The target was an XRE family transcriptional regulator from Alphaproteobacteria.

Target sequence: MTQGLSDFTASDVDTLVGERIRKRRILAGLTQDQLGEALGVSYQQIQKYETGANRVSAGRLYLLAERLNVAPGWFFEGLTDIDAQSGDELDASSRFAIECVRSLTRIRDEKVRASILNMVRALADSELAGEAKSAPVEERPRPRAD

Starting antibody Fv, numbered sequentially along each chain: VH: QVQLQESGPGLVKPSETLSLTCTVSGGSVSSIDYLWGWIRQPPGKGLEWIGSIHGEEKPNYNPSLKSRVTISVDTSKNQFSLKMNSMTAADTAVYYCARIKGIALEDSPNGVGPLFDYWGQGTLVTVSS VL: QSALTQPPSVSGAPGQRVAISCTGSSATISPDNGVHWYQQLPRTAPKLLIYGNNKRPSGVPDRFSGSQSGTSASLVITGLQPEDEADYFCQSIHYKLLTWVFGTGTKVTVL

The predicted pose of the binder on its target:
């Protein structure tokens, strides 16, 4: 059984994402070389992503999702079950990141996703810190307890 | 053990739409470990992959058929389905559903080879007036 | 795209050795792109016979063996028996198109 969310670190998330990358790659019939070619990285970098030794940037995760023909949020679905169990224990920054990825996974149109990423980059570059304060009152993507 | 069973009409008129369903028992169509695929075989001829799906993710289709094929999953019934539009006599075949498993090659650690490890019994679909 | 090419038929007497070739291209057969074999007995669904070029699933007799070299693969049946009379298909994935490709099929006849 998966542990509750209070036991998850960013390193634990990187490991889960890596396992899902590997599983989907093998099901899709892609070698690490082929996946690396698609992302412009070496197969050694793919190996490190798959073991969780290197973190996958959001941009590369988007490209992985496109190449592997899954929504980006698919890589996090194992966390969904665990997240519902322990949602209050993540800090606000991590919850925000998870919610962003989850919302992006419902967007299948590649052009829309790319536009959103470009907009986020532009806002970050302009240092519009005030806008971040209105984010969320919210809520965790799936607040479910044991 | 996983078992797959095709169901649907055995006769379809030209230009109409084929609709087949595969019921899975002993496993889950939502499993992240497997793809679920459709394959067909005209009488006395070889096998042709139609398409595959991973849980509720976007399906992959054979490029030669993709303009008229839709594959979907119904997780509440543990089923996946094939819809094929604009049927012609050339589409007369036995239609199989199958489970797809990924493997890594032992002799080539970078190597891969997804395969079809469990098949349904097949259902003959005849396209005639 | 292109199918994997197999001879249409091979035959042998009981106890003999038969071999079935499966010829592809660098896009369909390579050391990193595994070949699988299926046996289809008359009026039945295909059944996995050999996977990953040369591995046998549980329950497959050791008289069936497989190999891969270059852009070709081979299935060998030694000690041919009457129940081996069936169609045999190789299968791989097209490495660029990510489509499953099957061989053209070989009918094995036991004389």
């Amino acid at each position: 059984m998966t542990q509750g969310l209070s036991d998850f670190t960013a390193s634990d998330v990187d490991t889960l994402v890596g396992e899902r990358i590997r599983k989907r790659r093998i099901l899709a019939g892609l070698t690490q070389d082929q996946l690396g070619e698609a992302l412009g990285v070496s197969y050694q970098q793919i190996q490190k992503y798959e073991t969780g030794a290197n973190r996958v940037s959001a941009g590369r995760l988007y490209l992985l999702a496109e190449r592997l023909n899954v929504a980006p949020g698919w890589f996090f679905e194992g966390l969904t079950d665990i997240d519902a169990q322990s949602g209050d224990e993540l800090d606000a920054s991590s919850r925000f990141a998870i919610e962003c990825v989850r919302s992006l996974t419902r967007i299948r149109d590649e052009k829309v996703r790319a536009s959103i990423l470009n907009m986020v980059r532009a806002l970050a570059d302009s240092e519009l810190a005030g806008e971040a304060k209105s984010a969320p009152v919210e809520e965790r993507p799936r607040p479910r307890a044991d | 053990q996983v078992q797959l069973q095709e169901s649907g009409p055995g006769l379809v008129k030209p230009s109409e739409t084929l609709s087949l369903t595969c019921t899975v028992s002993g496993g889950s169509v939502s499993s992240i470990d497997y793809l679920w695929g459709w394959i067909r075989q005209p009488p006395g001829k070889g096998l042709e992959w139609i398409g595959s799906i991973h849980g509720e993710e976007k399906p992959n289709y054979n490029p030669s058929l993709k303009s008229r094929v839709t594959i979907s999953v119904d997780t509440s019934k543990n089923q996946f389905s094939l819809k094929m539009n604009s049927m012609t006599a050339a589409d007369t075949a036995v239609y199989y559903c199958a489970r797809i498993k990924g493997i890594a090659l032992e002799d080539s650690p970078n190597g891969v080879g997804p395969l079809f490890d469990y098949w349904g019994q097949g259902t003959l679909v005849t396209v005639s007036s | 795209q292109s199918a994997l090419t197999q001879p249409p038929s091979v035959s042998g007497a009981p106890g003999q050795r038969v071999a079935i070739s499966c010829t592809g291209s660098s896009a369909t057969i390579s050391p990193d792109n595994g070949v699988h074999w299926y046996q289809q007995l008359p009026r039945t669904a295909p059944k996995l016979l050999i996977y990953g070029n040369n591995k046998r699933p549980s329950g497959v007799p050791d008289r069936f063996s497989g190999s891969q070299s270059g852009t070709s693969a081979s299935l060998v049946i030694t000690g041919l028996q009457p129940e081996d009379e069936a169609d045999y298909f190789c299968q791989s994935i097209h490495y660029k198109l990510l489509t499953w490709v099957f061989g053209t099929g070989t009918k094995v006849t036991v004389l």

Every structure and outcome here reflects a computational prediction of the interface, not a laboratory measurement.

## Round 1: VH K58Q and V112S

VH K58 had rested against target N69, hydrogen-bonding to it through the backbone, while VH V112 had covered target G29 and L30. After both replacements, the binder was predicted to hold the target far more loosely than the starting design, which remained the current lead.

Q58 kept the backbone bond, but S112 found no lasting contact. Lost packing at either position may explain the drop.

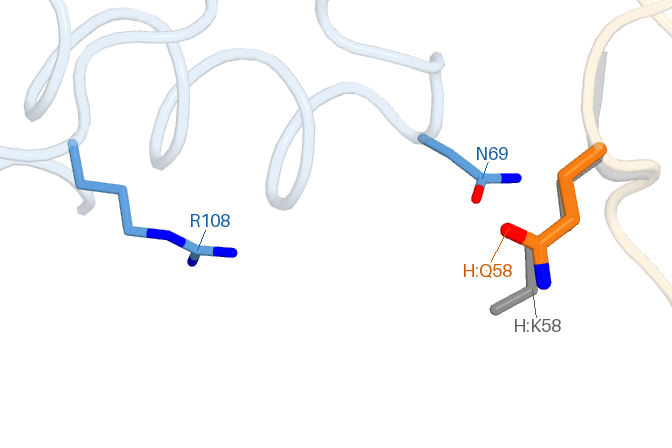
VH K58Q near target N69 and R108, with the old side chain gray, the new one orange and target residues blue. Throughout, dashed lines are the polar contacts of just the one model drawn; only those that persist from model to model count as bonds in the text.

## Round 2: VH P114A and VL W100H

VH P114 had sat against target G29, and VL W100 had grazed target L27. The resulting design was a tighter binder in the prediction and became the current lead.

A114 only brushed the target, and H100 made no steady contact. However, the binder shifted, gaining hydrogen bonds from VH P59, VL N33 and VL Y95 to target N69, Q34 and R67, respectively, while losing the one from VH N60. Smaller side chains may have allowed this reseating.

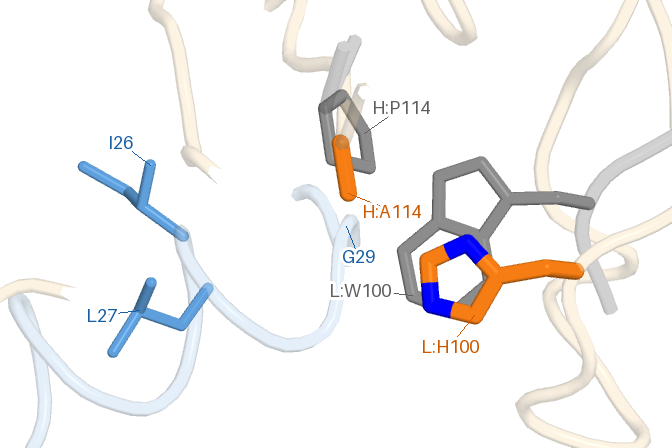
VH P114A and VL W100H near target I26, L27 and G29.

## Round 3: VH N60D and A114P

VH N60 had lightly touched target N69, and VH A114 target L27 and G29. Overall, predicted binding was about the same, and the current lead stayed.

D60 formed a salt bridge with target R24 and a hydrogen bond to N69, while P114 again met target G29. VH V112 lost its packing on target G29, L30 and T31, possibly cancelling those gains.

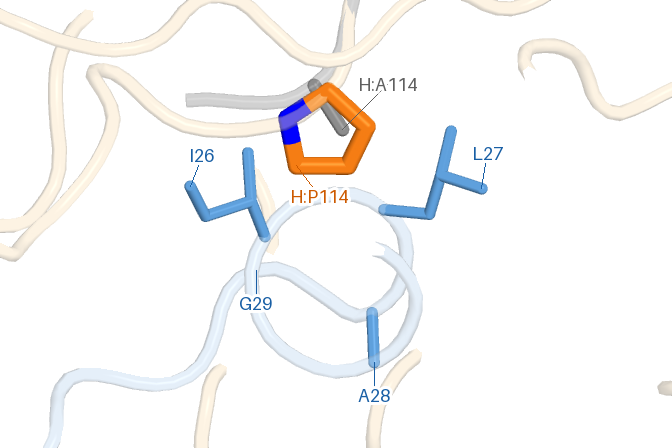
VH A114P near target I26, L27, A28 and G29.

## Round 4: VH D107G and A114V, VL D32G and I93V

VH D107 had lacked steady contact, and the other three had skimmed the target between L27 and T31. These replacements improved predicted affinity, and all four entered the current lead.

V114 brushed a longer stretch, target I26 through G29, while the other three positions gained no contacts. Elsewhere, VH V112 reached target I26 and VH N110 settled against target Q32. The benefit may have come from repositioning this VH loop, though no single replacement could be credited.

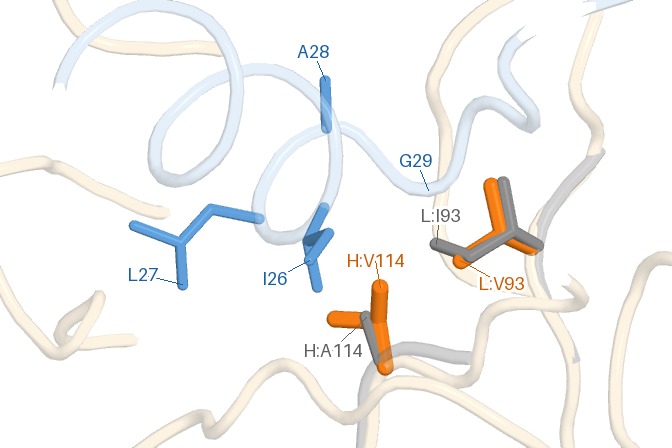
VH A114V and VL I93V near target I26 through G29.

## Round 5: VL N33A and Y95T

VL N33 had hydrogen-bonded to target G29 and Q34. VL Y95 had lain against target L30 and Q34, its backbone bonded to R67. The outcome was a predicted loss of binding, so neither replacement was kept.

A33, with no polar side chain, lost both bonds, and T95 retained only the Q34 contact. Either loss could have loosened VL's hold.

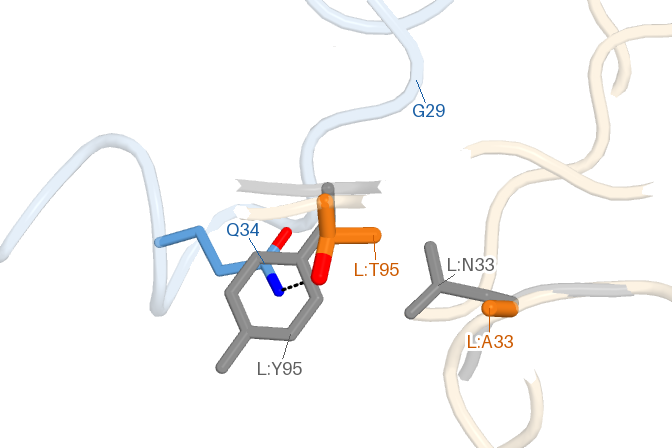
VL Y95T and N33A near target G29 and Q34.

## Round 6: VH V29I and N110D

VH V29 had made no steady contact, while VH N110 had touched and hydrogen-bonded to target Q32. After these replacements, the modelled binder held on about as tightly as the current lead, which was retained.

I29 stayed uninvolved. D110 gained a salt bridge with target R25 and bonds to the target backbone at Q32 and D33. The cost of stripping water from a charge may have offset them.

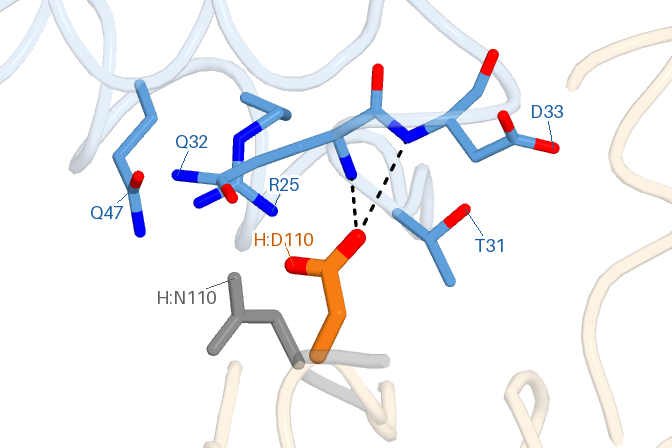
VH N110D near target R25, T31, Q32 and D33.

## Round 7: VH D33R, Y34F, G102L and I103S

VH D33 had formed a salt bridge with target K23, and the other three had grazed target I26, L27 or both. This variant was predicted to be a far looser binder and was dropped.

No reliable binding arrangement emerged, so new contacts could not be read. Arginine may have repelled target K23, or leucine may have crowded the space left by glycine.

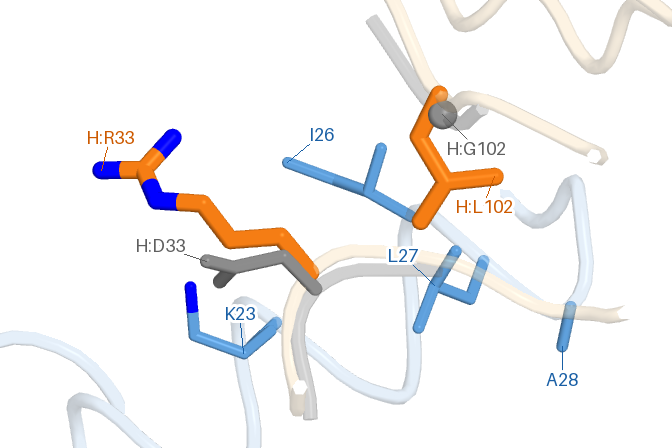
VH D33R and G102L, laid onto the earlier pose, near target K23, I26 and L27.

## Round 8: VH E57H and VL Y95L

VH E57 had contacted target V70 and W74 and bonded to the A71 backbone, despite the like charge of target E77 nearby. VL Y95 had engaged target L30, Q34 and R67. The bottom line was much poorer predicted binding, leaving the current lead unchanged.

H57 kept only W74, while L95 traded L30 and R67 for T31 and a backbone bond to Q34. Disturbing both patches together probably outweighed any relief from charge repulsion.

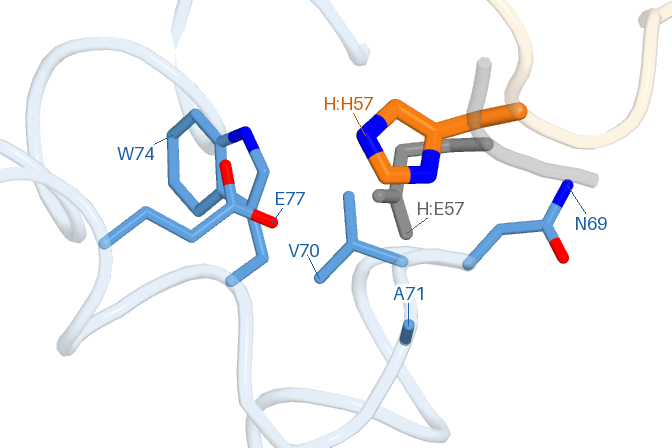
VH E57H near target V70, A71, W74 and E77.

## Round 9: VH S31D and N110D

VH S31 had lacked a steady partner, and VH N110 had engaged target Q32. The pair left predicted affinity essentially as it was and was not adopted.

VH D31 found no partner either, and this time D110 merely brushed target T31, Q32 and Y43. Its salt bridge from round 6 therefore seemed dispensable.

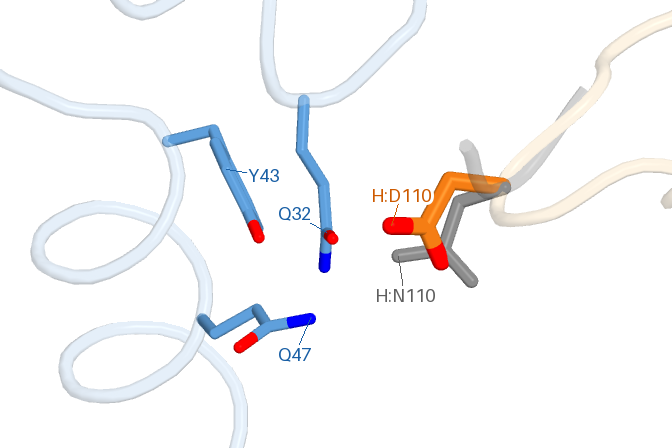
VH N110D near target Q32, Y43 and Q47.

## Round 10: VH P109L and V114G

VH P109 had skimmed target T31 and D33, and VH V114 target I26 through G29. The result was a large loss of computed binding, and the current lead stood.

The binder took a different pose, with L109 near target E66 and N69, and G114 bonding backbone to backbone with target L27 and A28. Removing proline and adding glycine may have made the loop too flexible to keep its seat.

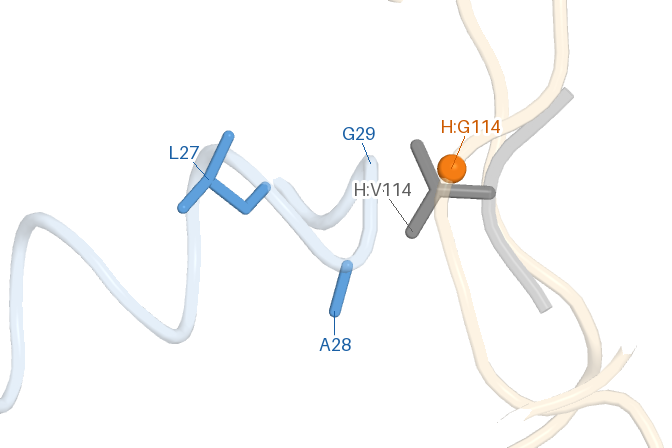
VH V114G near target L27, A28 and G29.

## Round 11: VH G102D and V112T

VH G102 had grazed target I26 and L27, while VH V112 had nestled among target I26, G29, L30 and T31. With both replaced, the binder was expected to hold on far more loosely, and neither change survived.

The binder could not be placed with confidence. Both replacements put polar groups at positions that had faced largely nonpolar surface, a plausible penalty.

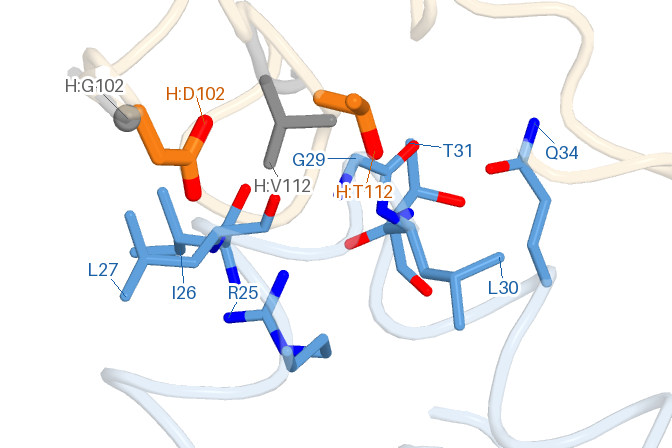
VH V112T and G102D, laid onto the earlier pose, near target I26, L27, G29, L30 and T31.

## Round 12: VH K58R and G102S

VH K58 had leaned on and bonded to target N69, and VH G102 had just reached target I26 and L27. The resulting binder was modelled as far looser than the current lead and was set aside.

R58 added a hydrogen bond to N69, and S102 pressed against I26 and L27. Yet VH N110 lost its bond to target Q32, and VH V112 left target T31. Even a small side chain at VH 102 may have displaced the loop.

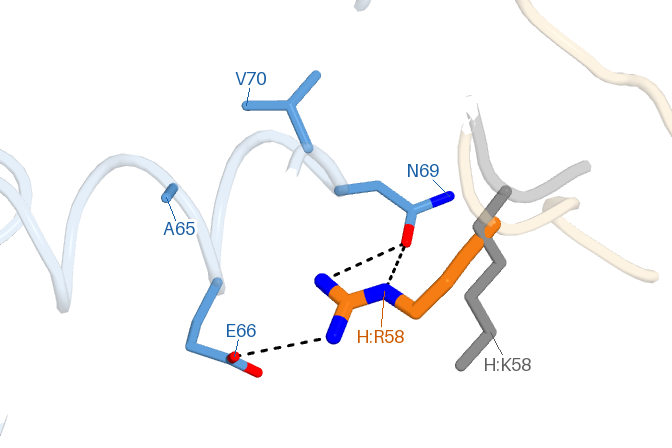
VH K58R near target E66, N69 and V70.

## Round 13: VH H54F and K58Y

VH H54 had rested on target R24, L27 and W74, and VH K58 on target N69. The verdict was improved predicted binding, making this the current lead.

F54 kept those neighbours and added target V70. Y58 covered target V70, A71 and W74 and hydrogen-bonded to the A71 backbone, taking over from VH E57. Together, the aromatic rings probably suited this hydrophobic patch better.

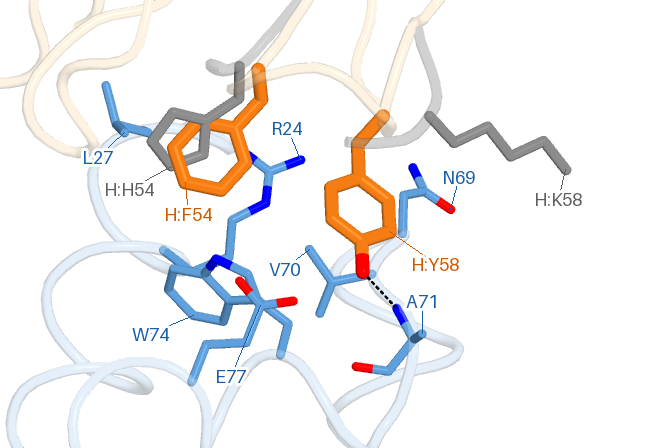
VH H54F and K58Y near target R24, L27, V70, A71 and W74.

## Round 14: VH F54H and G102A, VL N33Q and H94D

VH F54 had contacted target R24, L27, V70 and W74, and VH G102 had brushed target I26 and L27. VL N33 had bonded to target G29 and Q34, while VL H94 had lacked steady contact. The set weakened predicted affinity and was discarded.

VL Q33 preserved both bonds and D94 stayed uninvolved. VH H54 bonded to target R24 but lost V70, and A102 pressed on target I26 and L27. Reduced hydrophobic coverage or loop crowding could have been responsible.

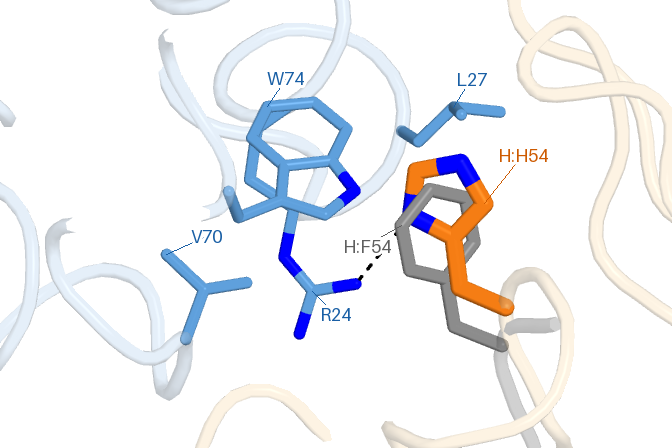
VH F54H near target R24, L27, V70 and W74.

## Round 15: VH I32D, L35F, Y58D and V112I

VH I32 had touched target K23, VH L35 target L27, VH Y58 the target's W74 patch, and VH V112 the surface around target G29. The outcome was a steep predicted loss of binding, so the current lead remained.

No dependable pose was found. Two new charges at packing positions, or extra bulk at the other two, may have spoiled the fit.

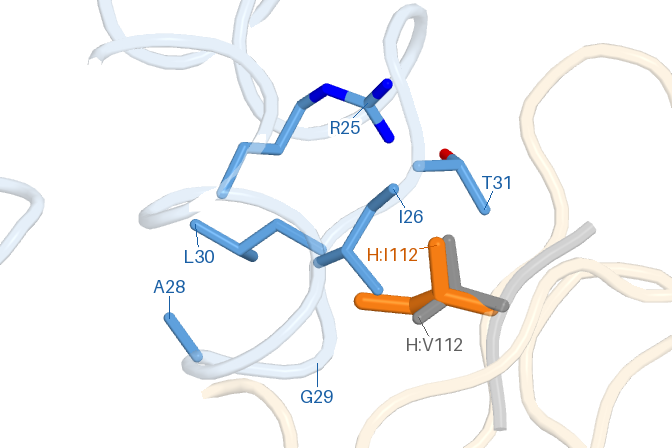
VH V112I, laid onto the earlier pose, near target I26, G29, L30 and T31.

## Round 16: VH F54D and G107D

VH F54 had lain against target R24, L27, V70 and W74, whereas VH G107 had made no steady contact. After these replacements, the binder was predicted to hold on more loosely than the current lead, and neither was kept.

D54 formed a salt bridge with R24 and a hydrogen bond to W74, while D107 found no partner. These polar contacts apparently could not repay the lost ring packing and the loss of VH Y58's bond to target A71.

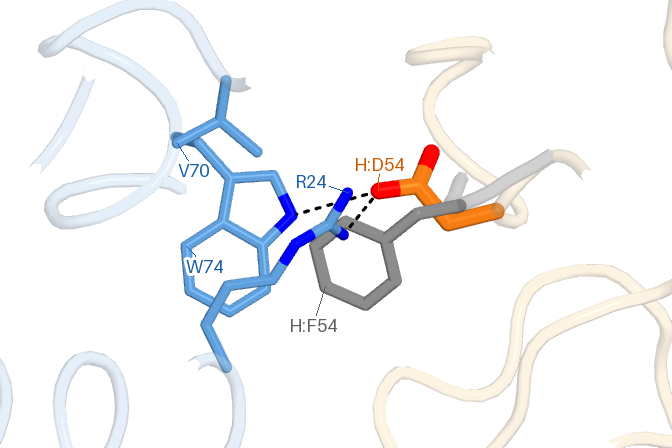
VH F54D near target R24, V70 and W74.

## The resulting design

The best design came from round 13 and was predicted to bind far better than the start, with a confidently modelled interface. It carried VH H54F, K58Y, D107G and P114V, and VL D32G, I93V and W100H.

Final sequence: VH: QVQLQESGPGLVKPSETLSLTCTVSGGSVSSIDYLWGWIRQPPGKGLEWIGSIFGEEYPNYNPSLKSRVTISVDTSKNQFSLKMNSMTAADTAVYYCARIKGIALEGSPNGVGVLFDYWGQGTLVTVSS VL: QSALTQPPSVSGAPGQRVAISCTGSSATISPGNGVHWYQQLPRTAPKLLIYGNNKRPSGVPDRFSGSQSGTSASLVITGLQPEDEADYFCQSVHYKLLTHVFGTGTKVTVL

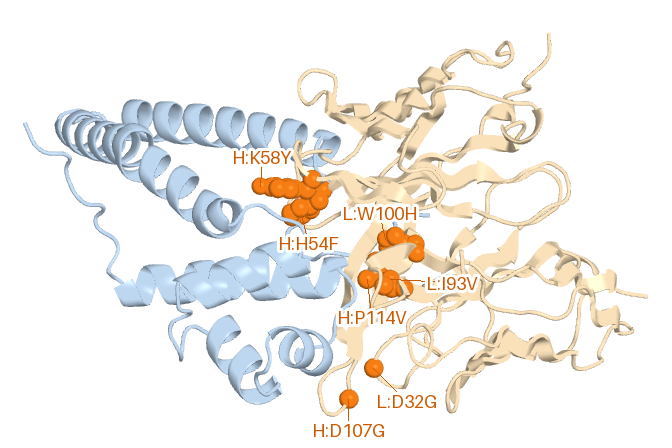
The whole final complex, with the target pale blue, the binder pale orange and side chains that differ from the start as orange spheres.

## What the predictions favored

The predictions favored aromatic rings at VH 54 and 58 over target L27, V70, A71 and W74. They also favored a VH loop with valine at 112 against target I26 and G29 through T31, glycine at 102 and a compact nonpolar side chain at 114. Around these, VH I32 and the acidic VH D33 met target K23, and VH L35 met target L27. The amide of VL N33 bonded to target G29 and Q34, while VL Y95 and L98 covered target L30.

Replacements always came in groups, so individual blame remained uncertain. Still, every variant that altered VH G102, VH V112, VL N33 or VL Y95 had weaker predicted binding, and new salt bridges at VH 54, 60 or 110 came with no net gain. The predictions favored leaving those four residues alone and avoiding trades of hydrophobic packing for charge.